The binder, an antibody Fv, covered a largely nonpolar surface of a bacterial Immunity protein 35 domain-containing protein. This surface was made mostly of loops rich in proline, glycine and isoleucine, bordered by helical residues and a few charges. Every structure and effect described here came from prediction, and no binding was measured.

Target (possibly one domain of the protein): MITIETAKSIVDKLIPNGFHITSIKEGNLYWYFGVKSDDGLPLPGISPIVIDKKTGNSTGIPSAPYYVRNEDPLPIELDYENAITIM

Starting design: VH: EVQLVESGGGVVQPGGSLRLSCVASGFTFSDSDMNWVRQAPGKGLEWVAFVTGGGGSQYYAESVRGRFTISRDDSKNTVFLQMDSLRPEDTAIYYCAKASDSYSYFTSRFQFGHWGQGTLVTVSS VL: QSALTQPASVSGSPGQSITISCTGTSSVDIDLFPVSWYRQHPGEAPKAIIFDNSNRASGISNRFSGSKFGNTASLTISGLQAEDEADYYCAAGSNITTALFGGGTKVTVL

Predicted structure:
Amino acid sequence: MITIETAKSIVDKLIPNGFHITSIKEGNLYWYFGVKSDDGLPLPGISPIVIDKKTGNSTGIPSAPYYVRNEDPLPIELDYENAITIM
Amino acid sequence: EVQLVESGGGVVQPGGSLRLSCVASGFTFSDSDMNWVRQAPGKGLEWVAFVTGGGGSQYYAESVRGRFTISRDDSKNTVFLQMDSLRPEDTAIYYCAKASDSYSYFTSRFQFGHWGQGTLVTVSS
Amino acid sequence: QSALTQPASVSGSPGQSITISCTGTSSVDIDLFPVSWYRQHPGEAPKAIIFDNSNRASGISNRFSGSKFGNTASLTISGLQAEDEADYYCAAGSNITTALFGGGTKVTVL
């Protein structure tokens, strides 16, 4: 398991220059990072940025929510919905 | 079977414009991130742009930002690349590329599982 | 443009194994992103060989294997055959919204 500080440093390397972490949620297997530009703009279609707690590998969830896609939620979408805000 | 067919390439003078199209079939197009990748004659591959599924958000390589616009029409299973202010260094074969499968764009958005055959853009006076 | 670092060429005799490296730049750490590999024969579009560092694409021979250690990914072709003569490219995200290819490696079968 990696630490949340390690996960934050990974996310800082993943995001474009001029963006920063604005929120963190903790799920069962993943950390979920919200990011905004220094001007307060989101990363449309990309956020949240997802980090595997065990490996530190980055992943994502669909840009369109499952109910917009008219599909059942993926396991990762359920984990995100139940994730606890920690920042 | 996934198929991607590019069109719209041609010869244009510097400063001119072209619009490329890529018609897709064999997968749920509206869910997929779509990419353009180019290859100058005798050179390597260069990623150009992608557009997200679901919302149509656009992201660009620095070399084309402000000059190229990627877009999609989900009703026609088509992704577009509008190329303005063309330069000789934009001369290349332009490929349309799809991620390896529909759900892999969550984990591997830049893993190009299917490619079109490309369309040639030549920018010369 | 930036590119991931690959050797310009690699050669081997039929039946030998060769390895192609792909190394991130000072500003792009490919340890953070899955690496994919593509083969391109002359006059053709690229074809996927490896996804997610080591997973072979559908229909690709088990003679092809991929790995990643730190900021360097590797593609190994065992039992080299004439049809393996082609250009090979690695690719990875440079950040979550942009991607880079390697500069490409010409494989020659002697």

Residues are numbered sequentially along each chain, not by an antibody scheme. Each step was made on, and compared with, the best design so far, called the baseline.

## Step 1: heavy-chain Tyr103

Heavy-chain tyrosine 103, in CDR-H3, was changed to phenylalanine. The tyrosine had hydrogen-bonded to target Glu71 and rested against Leu74. The replacement was predicted to be harmless but no improvement, and the baseline stayed. Phenylalanine made no steady target contact, and heavy-chain Thr107 left target Thr59, so the hydrogen bond apparently contributed little at this stage.

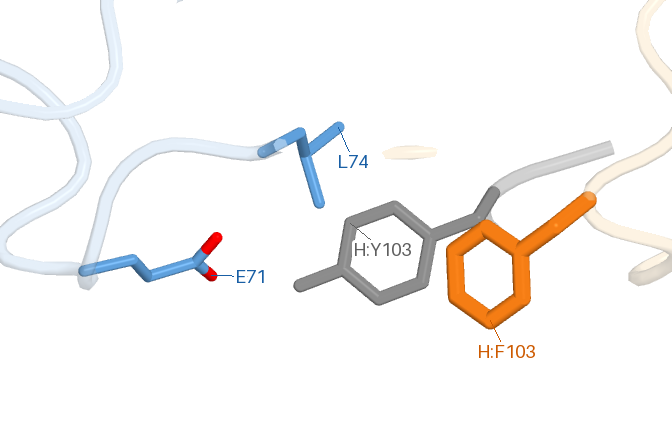
Heavy-chain tyrosine 103 (gray) to phenylalanine (orange), with target Glu71 and Leu74 (blue). The close-ups each come from a single predicted structure, whose polar contacts are dashed; some don't hold up in repeat predictions, and the text doesn't count them.

## Step 2: light-chain Thr97

In CDR-L3, light-chain threonine 97, which lay against target Ile46, was changed to tryptophan. Predicted affinity was lower. The variant could not be placed reliably on the target, possibly because the indole was too large for the space beside Ile46.

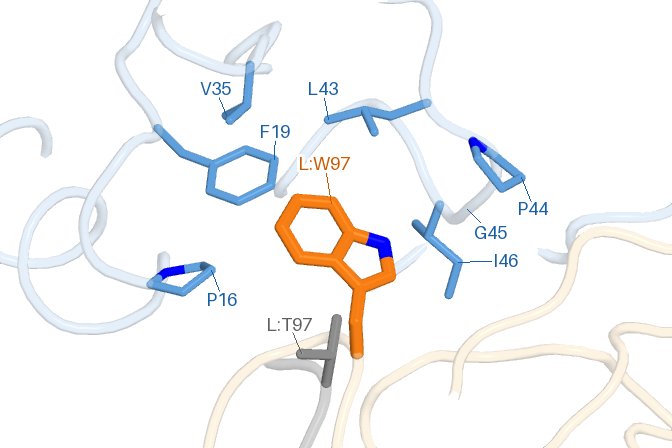
Light-chain threonine 97 to tryptophan, with target residues including Leu43, Pro44, Gly45 and Ile46.

## Step 3: heavy-chain Arg109

Heavy-chain arginine 109 to glycine removed a CDR-H3 side chain that only grazed target Ile46. The result was a large predicted loss, with no dependable binding arrangement. So slight a contact did not explain this; the arginine may have supported the loop's shape, which glycine would loosen.

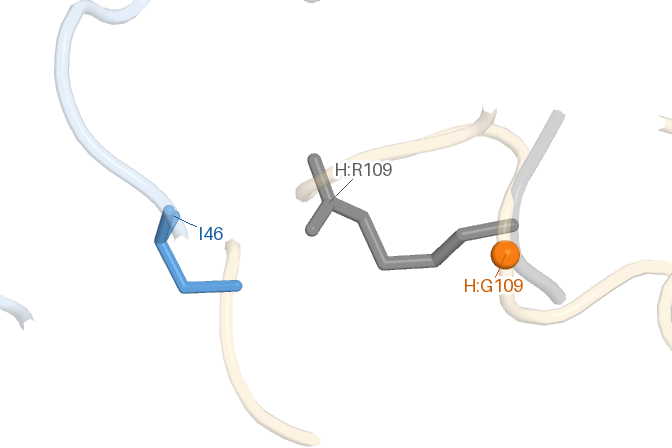
Heavy-chain arginine 109 to glycine, laid onto the earlier design's pose, with target Ile46.

## Step 4: heavy-chain Phe50

Heavy-chain phenylalanine 50, in CDR-H2, pressed against target Ile46 and was changed to methionine. This was predicted to be harmful, and the position of the binder became uncertain. Methionine is also nonpolar, but its flexible chain probably made a poorer seat for isoleucine than a flat ring.

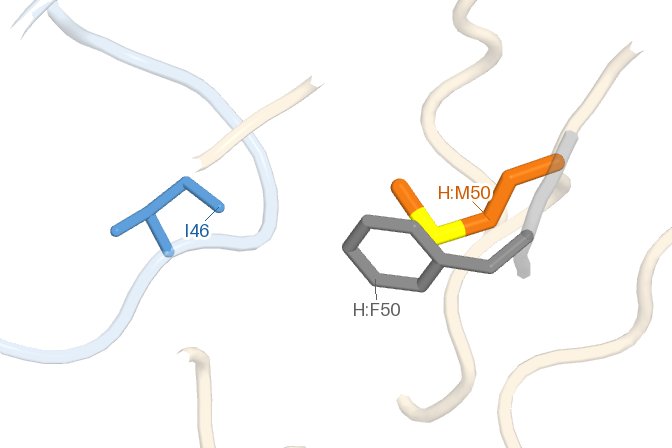
Heavy-chain phenylalanine 50 to methionine, with target Ile46.

## Step 5: heavy-chain Arg109 and light-chain Asn95

Heavy-chain arginine 109 to glycine was paired with light-chain asparagine 95 to threonine. The arginine had skimmed target Ile46, and the asparagine, in CDR-L3, had lain against Pro16. Predicted affinity was much lower, and no trustworthy complex emerged. The glycine alone had caused a large predicted loss, so the threonine's effect could not be separated.

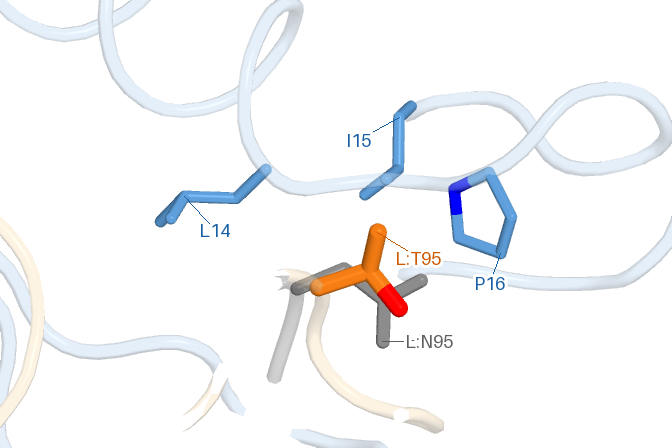
Light-chain asparagine 95 to threonine, with target Leu14, Ile15 and Pro16.

## Step 6: heavy-chain Thr52

Heavy-chain threonine 52, a CDR-H2 residue in marginal contact with target Gly45 and Ile46, was changed to histidine. A large predicted loss followed, and the binding geometry was left unresolved. The ring may have been too bulky for a position so near the target's backbone.

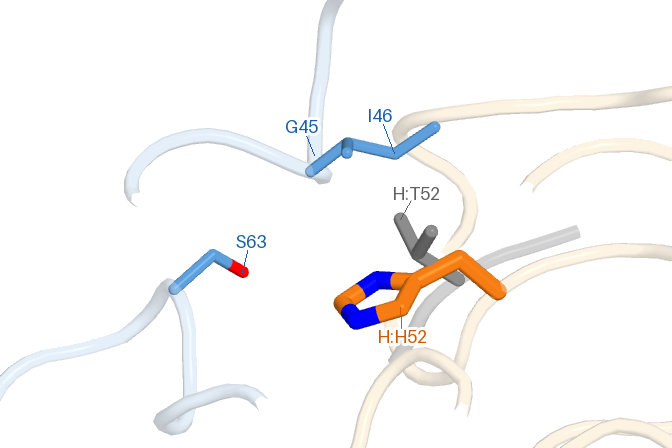
Heavy-chain threonine 52 to histidine, with target Gly45, Ile46 and Ser63.

## Step 7: light-chain Asn95

Light-chain asparagine 95, the neighbor of target Pro16, was changed to isoleucine. The replacement was predicted to be very harmful, and the variant had no reliable placement. A nonpolar side chain might seem suited to proline, but branching may have disturbed CDR-L3, where the adjacent light-chain Ile96 formed a backbone hydrogen bond with target Leu14.

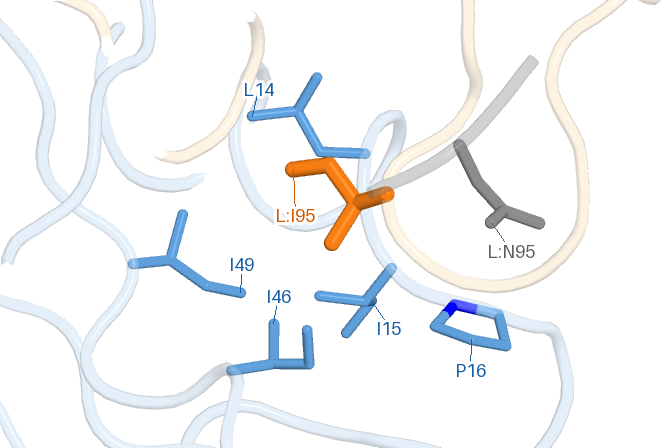
Light-chain asparagine 95 to isoleucine, laid onto the earlier design's pose, with target residues including Leu14, Ile15 and Pro16.

## Step 8: heavy-chain Gly54

In CDR-H2, heavy-chain glycine 54, which just reached target Ala64, was changed to tyrosine. This gave a predicted gain and became the baseline. The ring spread over target Ser63, Ala64, Pro65 and Val68, while heavy-chain Phe106 gained contact with Ile49. Tyrosine probably buried a mostly nonpolar patch that glycine had left uncovered.

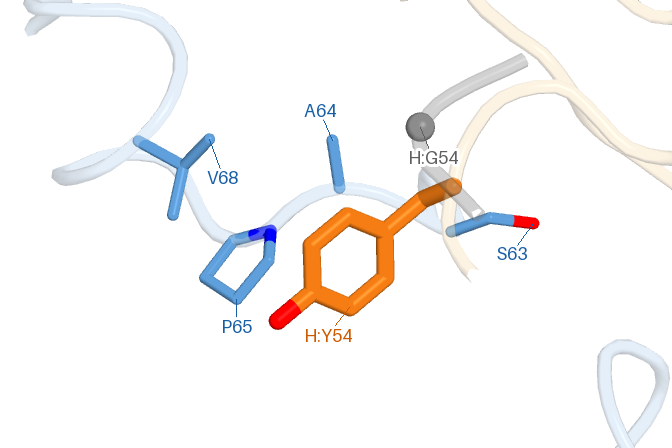
Heavy-chain glycine 54 to tyrosine, with target Ser63, Ala64, Pro65 and Val68.

## Step 9: heavy-chain Tyr54

Heavy-chain tyrosine 54, covering target Ser63, Ala64, Pro65 and Val68, was changed to arginine. Predicted affinity was lower, so tyrosine was retained. Arginine hydrogen-bonded to the Ser63 backbone and touched Ala64 but missed Pro65 and Val68, and light-chain Thr97 lost contact with target Pro16. The polar bond apparently did not repay the lost nonpolar coverage.

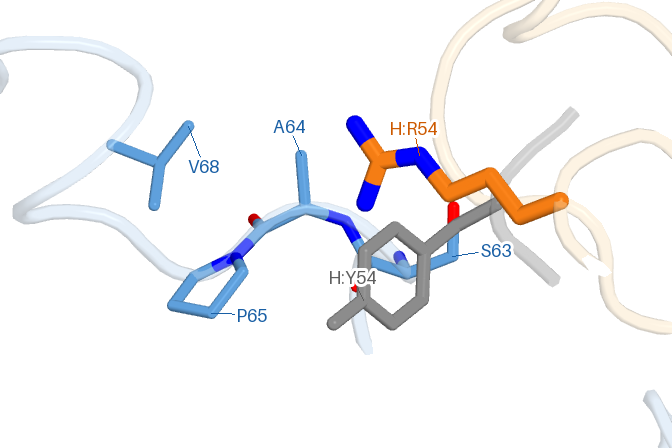
Heavy-chain tyrosine 54 to arginine, with target Ser63, Ala64, Pro65 and Val68.

## Step 10: heavy-chain Ser57 and light-chain Leu32

Heavy-chain serine 57 to asparagine, in CDR-H2, was combined with light-chain leucine 32 to valine, in CDR-L1. In the baseline, the serine touched target Pro44 and the leucine touched Lys13. The pair was predicted to be helpful, and both were carried forward.

Asparagine stayed against Pro44, valine met Ile10, Lys13 and Leu14, and light-chain Asp29 formed a salt bridge with Lys13. Heavy-chain Tyr59, Tyr105 and Phe106 lost contact with target Leu43, Gly60 and Ile49, respectively. The shorter valine may have let CDR-L1 settle closer to the helix, but neither replacement was tested alone.

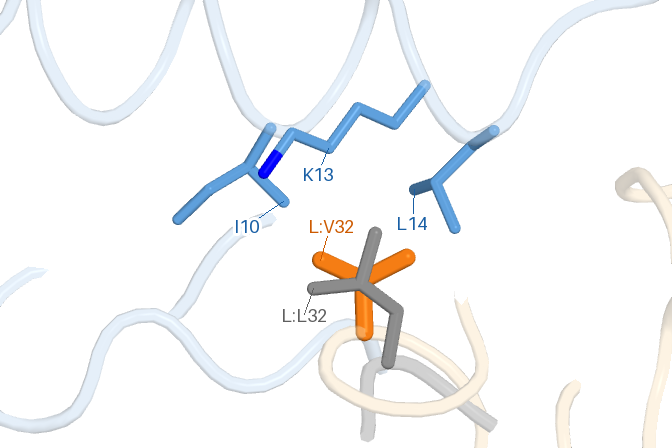
Light-chain leucine 32 to valine, with target Ile10, Lys13 and Leu14.

## Step 11: heavy-chain Tyr54 and Ser104

Heavy-chain tyrosine 54 to tryptophan was made together with heavy-chain serine 104 to histidine. The tyrosine had lain over target Ser63, Ala64 and Pro65, and the CDR-H3 serine had hydrogen-bonded to Thr59. The combination produced a predicted loss. Histidine kept a bond to Thr59, whereas tryptophan touched Ala64 and Arg69, leaving Ser63 and Pro65. The larger ring may have fitted the patch less well, although either replacement could have been responsible.

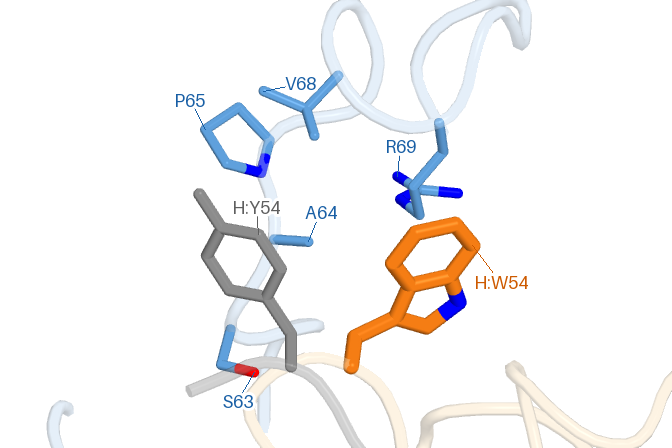
Heavy-chain tyrosine 54 to tryptophan, with target Ser63, Ala64, Pro65, Val68 and Arg69.

## Step 12: heavy-chain Asn57

Heavy-chain asparagine 57, against target Pro44, was changed to threonine. This was predicted to be harmful. Threonine still touched Pro44, and light-chain Ile96 gained contact with target Leu14, but heavy-chain Tyr54 moved from Ser63 and Pro65 toward Arg69. Unlike serine and asparagine, threonine branches close to the backbone, which may have shifted CDR-H2.

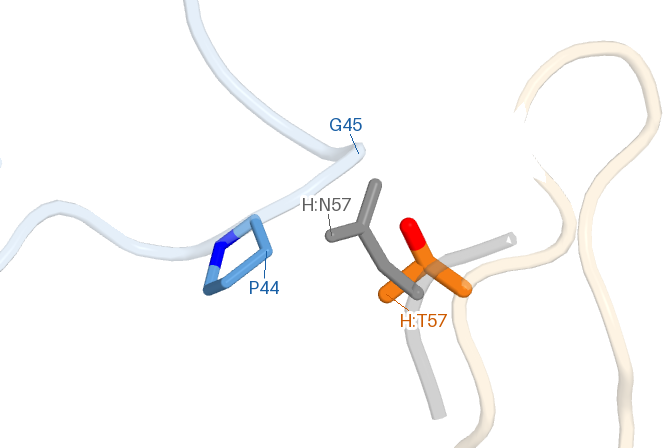
Heavy-chain asparagine 57 to threonine, with target Pro44 and Gly45.

## Step 13: heavy-chain Phe50

Heavy-chain phenylalanine 50, still against target Ile46, was changed to leucine. The outcome was a predicted loss. Leucine had no steady target contact, and heavy-chain Tyr59 also parted from Ile46. Contacts gained by heavy-chain Tyr105 and Phe106 and light-chain Ile96, with target Gly60, Ile49 and Leu14 respectively, did not compensate. Together with the methionine result, this suggested that Ile46 needed the reach and flat face of the ring.

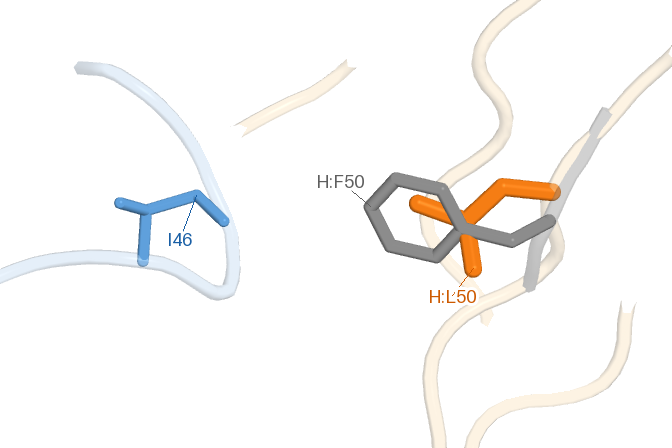
Heavy-chain phenylalanine 50 to leucine, with target Ile46.

## Step 14: heavy-chain Phe106

In CDR-H3, heavy-chain phenylalanine 106, which rested on target Gly60, was changed to asparagine. Predicted affinity was much higher, and the variant became the baseline.

Asparagine hydrogen-bonded to the backbone of target Ser47 and Pro48. Heavy-chain Ser104 gained hydrogen bonds with Ser63, including a backbone-to-backbone one, and heavy-chain Thr52 closed onto Gly45. Heavy-chain Tyr54 lost contact with Ser63, as did light-chain Ile96 with Ile46. The small amide probably satisfied backbone groups that a phenyl ring could not, and allowed the loop to sit more closely.

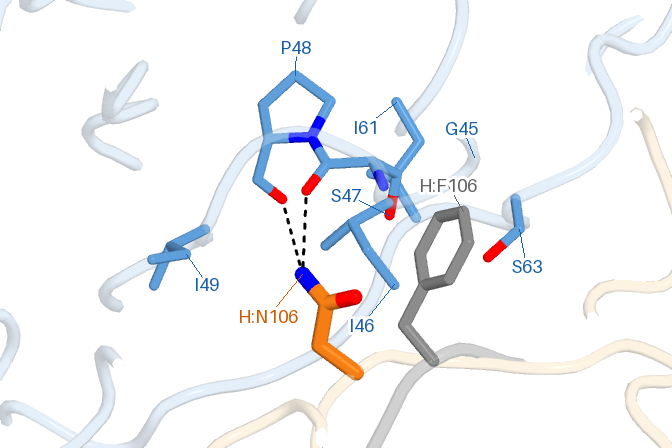
Heavy-chain phenylalanine 106 to asparagine, with target residues including Ser47, Pro48, Ile49 and Ser63.

## Step 15: heavy-chain Thr52

Heavy-chain threonine 52 to histidine was tried again, with the threonine now lying against target Gly45. It caused a large predicted loss and was not kept. Histidine touched Gly45 and hydrogen-bonded to its backbone, but heavy-chain Asp31 and Tyr103 lost their packing against target Arg69 and Glu71, and heavy-chain Ser104 lost its backbone-to-backbone bond with Ser63. Consistent with step 6, the ring seemed to crowd the site and displace neighboring loops.

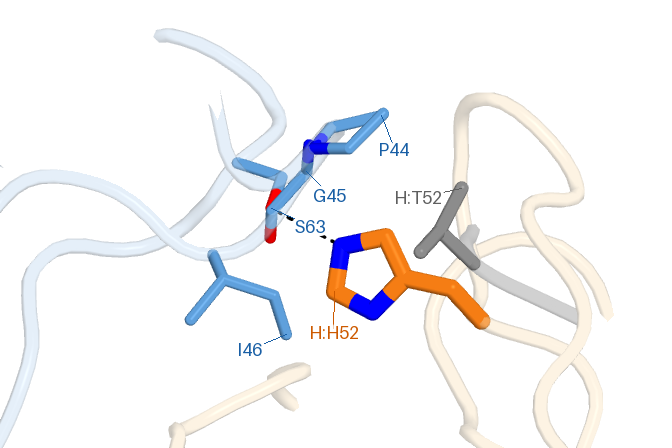
Heavy-chain threonine 52 to histidine, with target Pro44, Gly45, Ile46 and Ser63.

## The final design

The best design came from step 14 and carried heavy-chain Tyr54, Asn57 and Asn106 and light-chain Val32. Its interface was modelled with confidence, and its predicted affinity was much higher than that of the starting design.

Final design: VH: EVQLVESGGGVVQPGGSLRLSCVASGFTFSDSDMNWVRQAPGKGLEWVAFVTGYGGNQYYAESVRGRFTISRDDSKNTVFLQMDSLRPEDTAIYYCAKASDSYSYNTSRFQFGHWGQGTLVTVSS VL: QSALTQPASVSGSPGQSITISCTGTSSVDIDVFPVSWYRQHPGEAPKAIIFDNSNRASGISNRFSGSKFGNTASLTISGLQAEDEADYYCAAGSNITTALFGGGTKVTVL

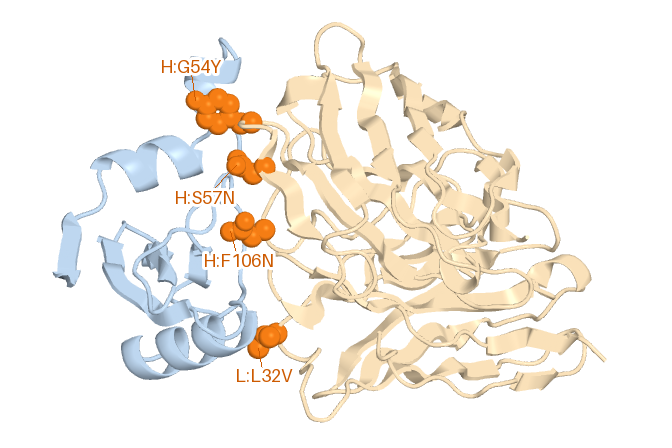
The final complex, with the target pale blue, the binder pale orange and the side chains that differ from the start as orange spheres.

## What the predictions favored

The predictions favored aromatic rings on the target's nonpolar loop residues: phenylalanine at heavy-chain 50 against Ile46, flanked by heavy-chain Tyr59, and tyrosine at heavy-chain 54 over Ala64, Pro65 and Val68. Exposed backbone called for compact polar residues, chiefly heavy-chain Asn106 at target Ser47 and Pro48, supported by heavy-chain Ser104 at Ser63.

Light-chain Val32, Phe33 and Ile96 covered target Leu14, with light-chain Asp29 pairing with Lys13. Val32 was favored only jointly with heavy-chain Asn57, beside target Pro44. The predictions also favored keeping heavy-chain Thr52 and Arg109 and light-chain Asn95 and Thr97, while heavy-chain 103 tolerated phenylalanine in the starting design.

They disfavored the bulky rings tried at heavy-chain 52 and light-chain 97, methionine or leucine at heavy-chain 50, arginine at heavy-chain 54 and glycine at heavy-chain 109. Threonine at heavy-chain 57 and isoleucine at light-chain 95, both branched near the backbone, were also disfavored. A new hydrogen bond was not enough when it came at the expense of the surrounding fit.